# A nanobody at the strands of a bacterial S24 peptidase

The target is a putative bacterial peptidase S24, possibly a single domain of it: MRLILIDGDSMEPTLRSGDQVIVNVARRSPSPPGIFIVFDGLGLVAKQIEVIANSEPPRVHIISTNRRNPTYERTLDEINIIGHVIWYGRRL

The starting binder is a nanobody of 126 residues: EVQLLESGGGLVQAGDSLRLSCAASGRTSSIYTMGWFRQAPGKEREFVAAIRWSSGRTYYADSVKGRFTISRDNAKNTVYLQMNSLKPEDTAIYYCAADTTGRNLILLNAEDYDYWGQGTQVTVSS

Positions run sequentially along each chain, without antibody numbering. Every structure and outcome here comes from computational prediction, and none has been measured.

The site centres on two target strands, R2 to I6 and L44 to A46, along with I37. The nanobody's third binding loop, CDR3, forms backbone hydrogen bonds with both. Around them lie the target's D7, D40 and L42 in loops, while its R91 meets the nanobody framework. Each trial is compared with the parent sequence, meaning the best design so far.

## CDR3 along the target strands

Trial 1 changes G to T at position 102 and L to H at position 105, and comes out far behind in the prediction. No reliable pose emerges. The binder's G102 only grazes the target, but L105 rests against the target's I4, I37, L44 and V45. A polar histidine probably suits that hydrophobic patch poorly, though the threonine may contribute.

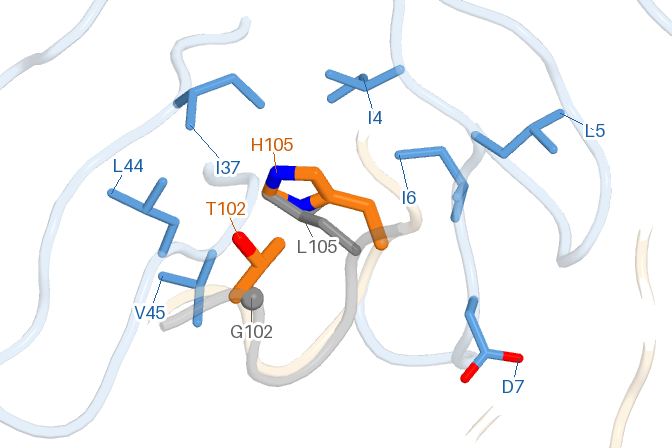
L105H and G102T near the target's I4, I37, L44 and V45, with old side chains gray, new ones orange and target residues blue. Only one of the repeated predictions is pictured each time, with dashes for its possible hydrogen bonds; the discussion ignores those that don't recur across predictions.

Trial 2 changes T to D at position 101, R to F at 103, I to V at 106 and L to I at 107. It falls far behind, again without a dependable pose. The binder's R103 forms a salt bridge with the target's D40, which phenylalanine cannot do, and D101 adds negative charge to the same stretch. Neither can be singled out.

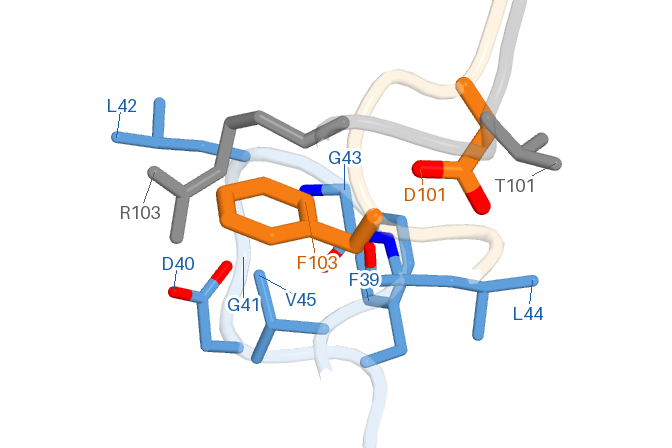
R103F and T101D, overlaid on the parent's pose, near the target's D40, L42 and L44.

With I to V at position 106 and N to F at 109, trial 3 also lands far behind. In the parent, I106 lies against the target's L5 and D7, and N109 against its R2. A bulky ring may fit poorly beside that arginine, but the pose is too uncertain to tell.

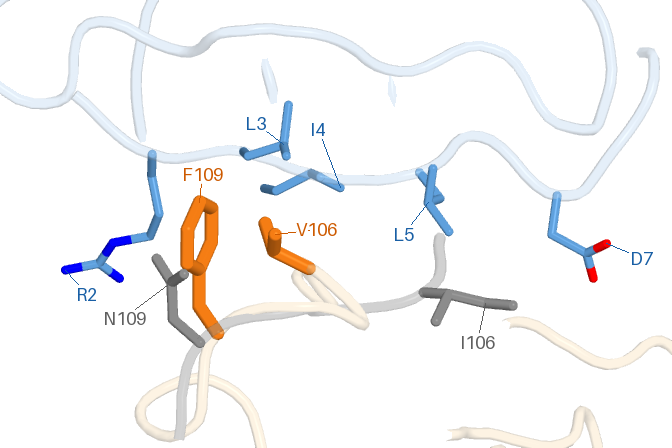
I106V and N109F, overlaid on the parent's pose, near the target's R2, L5 and D7.

Trial 4 pairs R to K at position 103 with N to T at 109, and comes out behind. Lysine keeps the salt bridge to the target's D40 but loses touch with L42, while threonine only brushes R2 and L3. The binder gains a backbone hydrogen bond at L108 and loses a hydrogen bond from N104 to the target's A46.

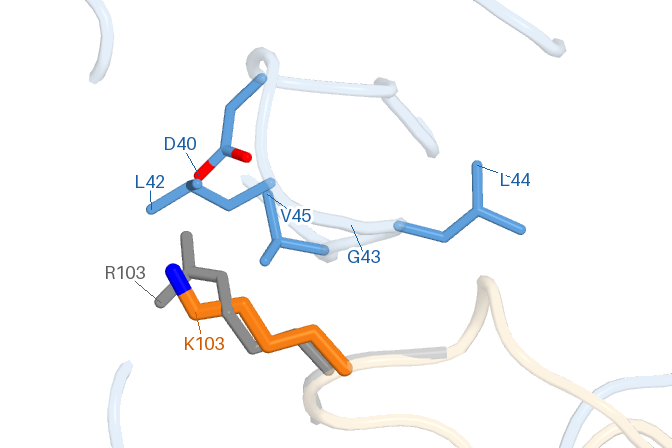
R103K beside the target's D40, L42 and V45.

Trial 5 combines R to K at position 103 with I to V at 106, and comes out ahead in the prediction. This time K103 keeps all the arginine's contacts. The smaller V106 leaves the target's D7 but holds L5, while the binder's Y59 reaches D7 and its L108 adds contacts with L3 and I4. Both substitutions carry forward, which suggests that their partners caused the setbacks in trials 3 and 4.

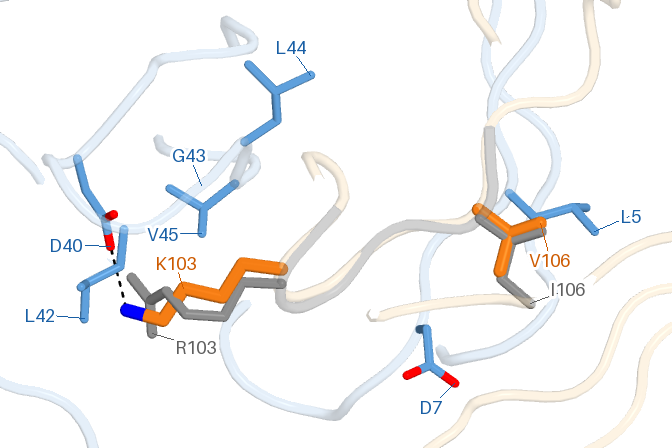
R103K and I106V with the target's L5, D7, D40 and L42.

Trial 6 changes T to K at position 101, G to S at 102, N to G at 104 and L to I at 105. The prediction puts it ahead, and all four enter the parent sequence. K101 and G104 keep their backbone hydrogen bonds, S102 barely meets the target, and I105 still covers the target's I4, I37 and L44. Several contacts disappear, so the gain has no obvious explanation. Glycine may let the loop bend more comfortably between the target's D7 and L44.

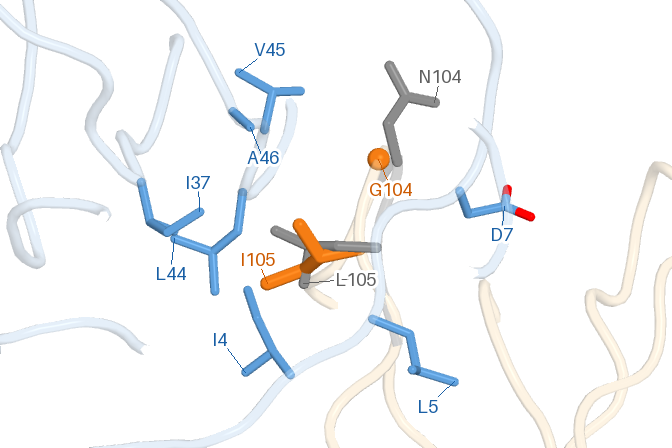
L105I and N104G among the target's I4, D7, I37 and L44.

## CDR1, CDR2 and the flanks of CDR3

Trial 7 changes Y to F at position 32, Y to R at 59, S to F at 102 and L to I at 108. It comes out far behind, with no trustworthy pose. In the parent, the two tyrosines donate hydrogen bonds, Y32 to the backbone of the target's L42 and Y59 to D7. Losing them could matter, as could added bulk at 102 or disturbing L108, which lies along the target's L3, I4 and L5.

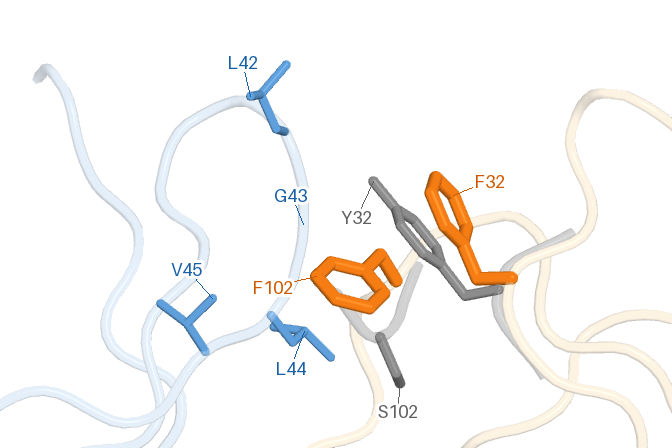
S102F and Y32F, overlaid on the parent's pose, near the target's L42 and L44.

R to K at position 52 and N to D at 109 put trial 8 ahead in the prediction, and both are kept. K52 still touches the target's D7 but gives up the salt bridge. Position 109 goes from glancing contact to a salt bridge with the target's R2, joining the binder's E111 and D112. That charge match is a plausible source of the gain, though the binder's Y59 also picks up a hydrogen bond to the target's S17.

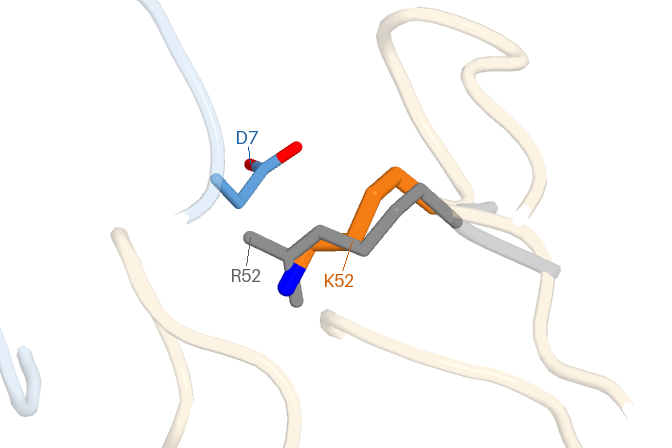
R52K next to the target's D7.

Trial 9 changes K to Y at position 52, Y to S at 59, K to M at 101 and G to R at 104. It ends far behind and cannot be placed reliably. Serine is too small to replace the Y59 ring across the target's L5, D7 and G18, and arginine may crowd the spot where glycine bonds to D7 and L44.

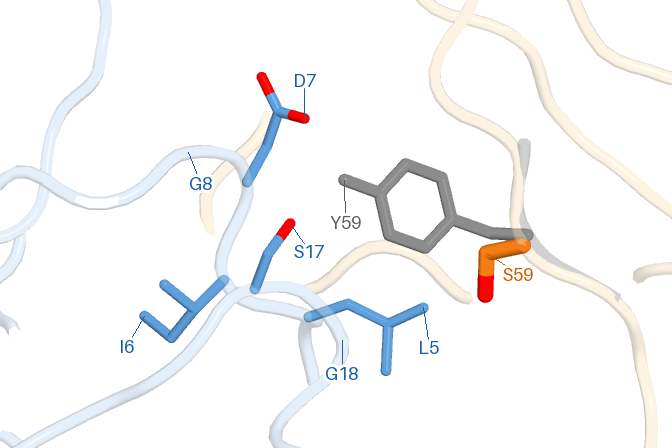
Y59S, overlaid on the parent's pose, near the target's L5, D7, S17 and G18.

## The middle of CDR3

In trial 10, K to P at position 103 and D to F at 109 leave the design far behind. Both salt bridges go, to the target's D40 and R2. Proline, which has no backbone NH, also loses the hydrogen bond with the target's L44, and the binder's Y32 loses its bond to L42. The new rings touch the target, but apparently do not compensate.

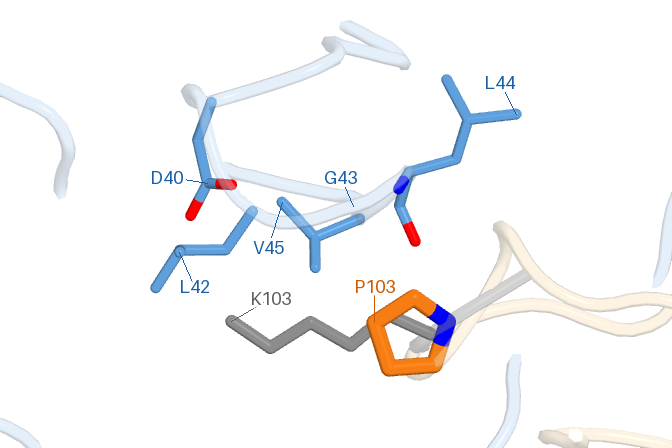
K103P with the target's D40, G43 and L44.

Trial 11 restores two starting residues, I to L at position 105 and V to I at 106, and comes out far behind. L105 touches the same hydrophobic patch, and I106 adds contact with the target's D7. However, the binder's Y59 loses its hold on D7, and Y32 its bond to L42. Small shape changes in CDR3 may therefore unsettle the neighbouring loops.

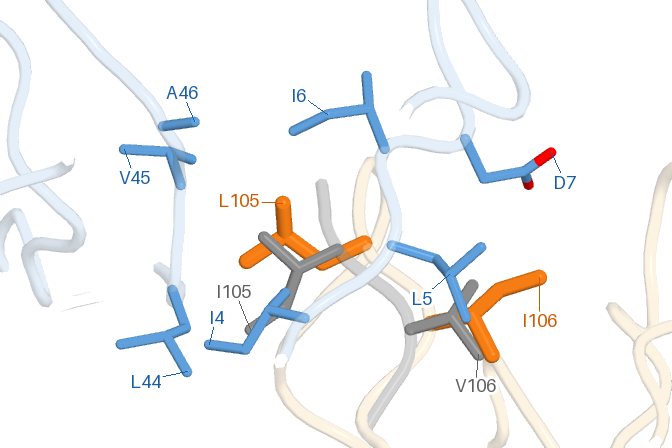
I105L and V106I with the target's I4, L5, D7 and L44.

Trial 12 makes K to G at position 103 and V to I at 106, and is predicted to come out behind. Glycine keeps the backbone bond to the target's L44 but has no side chain for D40, L42, G43 or V45. I106 contacts L5 much as valine does. A regained salt bridge between the binder's K52 and the target's D7 evidently falls short of making up the difference.

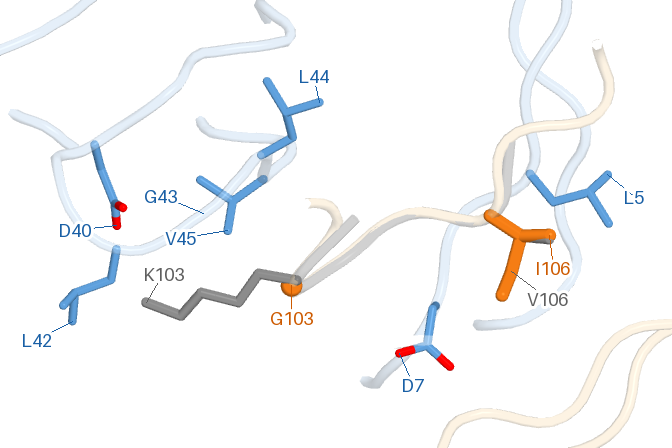
K103G and V106I with the target's L5, D40 and L44.

G to R at position 104 and L to F at 108 send trial 13 far behind, without a convincing pose. Both enlarge residues that sit close to the target, 104 at D7 and L44 and 108 along L3 to L5. Crowding at either is a reasonable guess.

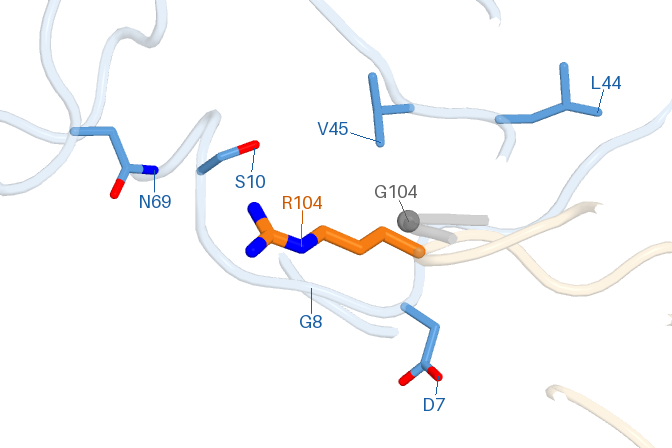
G104R near the target's D7, G8, S10 and L44.

## The rim and its links to CDR3

Trial 14 changes Y to I at position 32 and D to N at 112, and comes out behind. Isoleucine loses the tyrosine's grip on the target's L42 and finds no lasting replacement. N112 touches the target's L44, but trades a salt bridge with R2 for a neutral hydrogen bond. Both may cost something, amid mixed gains and losses elsewhere.

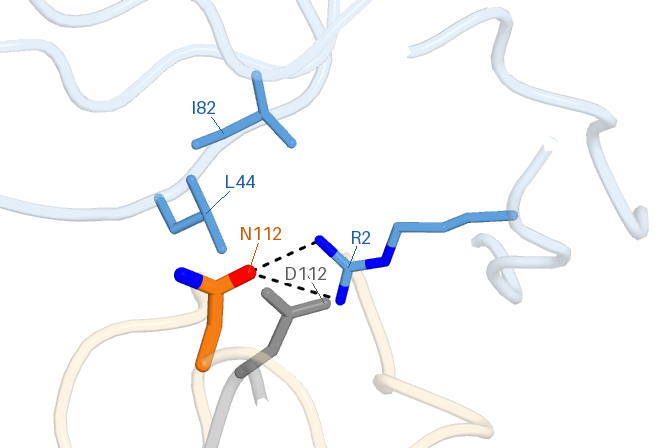
D112N near the target's R2 and L44, with the old binder overlaid on the new pose.

Trial 15 changes K to P at position 103, G to E at 104, L to F at 107 and D to E at 109. The prediction places it far behind. Proline again loses the links to the target's D40 and the L44 backbone. E104 bonds to the target's S10, but also loses its L44 bond and brings negative charge near D9. F107 gains contact with I4 and L44, while the longer E109 touches R2 without a salt bridge.

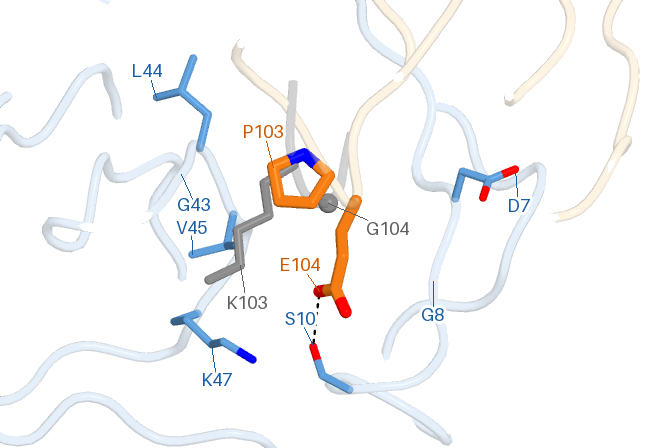
G104E and K103P with the target's D7, S10 and L44.

With K to R at position 101 and K to Y at 103, trial 16 comes out behind. Both keep their backbone bonds to the target's L44, but R101 no longer rests against that residue. Y103 covers G43 and V45 while losing L42 and the D40 salt bridge, consistent with a preference for positive charge here.

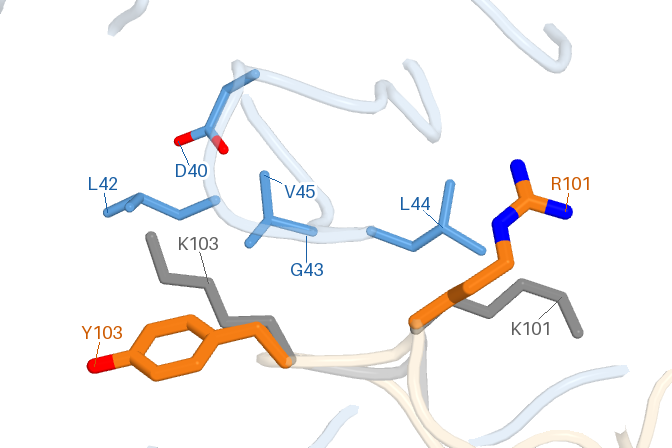
K103Y and K101R near the target's D40, L42 and L44.

Trial 17, R to K at position 57 and V to I at 106, trails the parent too. The shorter lysine loses the salt bridge to the target's D7 and only skims that loop, although the binder's K52 forms one instead. I106 adds no new contact, so it is unclear which substitution matters more.

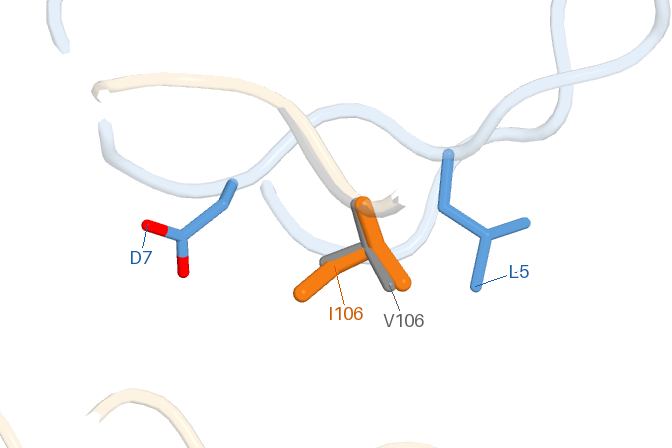
V106I beside the target's L5 and D7.

Trial 18 changes Y to R at position 59 and G to S at 104, and comes out far behind with its pose unresolved. Arginine might seem suited to the target's D7, but it gives up a ring that covers L5 and G18 and a hydroxyl that bonds to D7 and S17. Serine could also restrict the backbone, although the larger asparagine was accommodated there at the start.

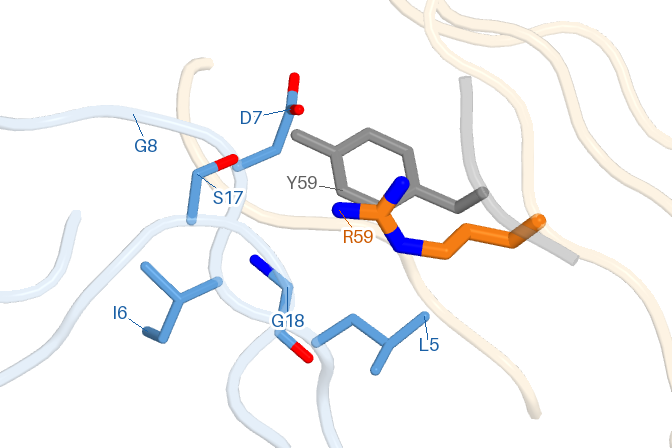
Y59R near the target's L5, D7, S17 and G18.

Trial 19 changes Y to I at position 59, K to R at 103, V to A at 106 and D to R at 112. It too is far behind, with no credible pose. Isoleucine cannot make the tyrosine's hydrogen bonds, alanine offers the target's L5 less surface, and R112 would face the like-charged R2. R103 reached the target's D40 in the starting design, making it a less likely cause.

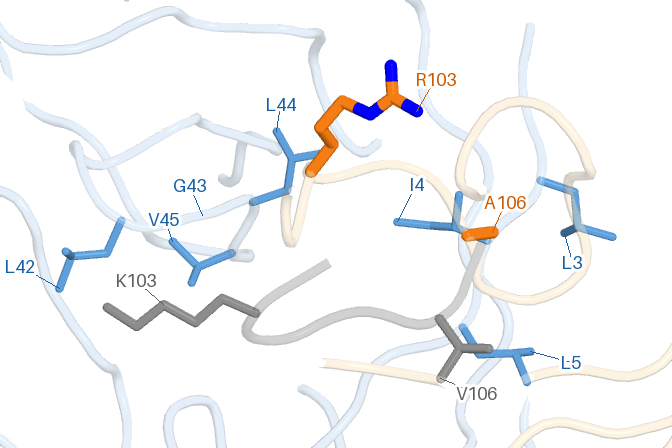
K103R and V106A, overlaid on the parent's pose, near the target's L5, L42 and L44.

## The whole interface

The best design comes from trial 8 and includes the substitutions of trials 5 and 6. It comes out far ahead of the start, with a confidently predicted interface.

Its sequence is: EVQLLESGGGLVQAGDSLRLSCAASGRTSSIYTMGWFRQAPGKEREFVAAIKWSSGRTYYADSVKGRFTISRDNAKNTVYLQMNSLKPEDTAIYYCAADTKSKGIVLLDAEDYDYWGQGTQVTVSS

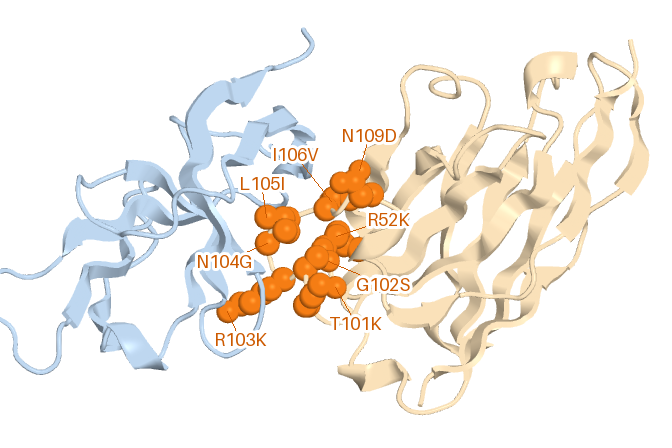
The whole complex, with the target pale blue, the binder pale orange and side chains that differ from the start as orange spheres.

The predictions favor a CDR3 whose backbone bonds to the target's L5, D7 and L44 through binder positions 101, 103, 104 and 106. Position 103 suits a long positive side chain reaching the target's D40, and 104 suits glycine. Aliphatic residues cover the hydrophobic surface: isoleucine at 105 on the target's I4, I37, L44 and V45, valine at 106 on L5, and leucine at 108 along L3 to L5.

At the rim, the favored pattern is acidic residues at 109, 111 and 112 around the target's R2, arginine at 57 facing D7, and tyrosines at 32 and 59 that both pack and hydrogen bond. Designs fare worse when they replace those tyrosines, put proline or an uncharged residue at 103, enlarge G104, add histidine at 105, or weaken the acidic cluster. Because every trial changes several residues, these preferences are inferred from combinations.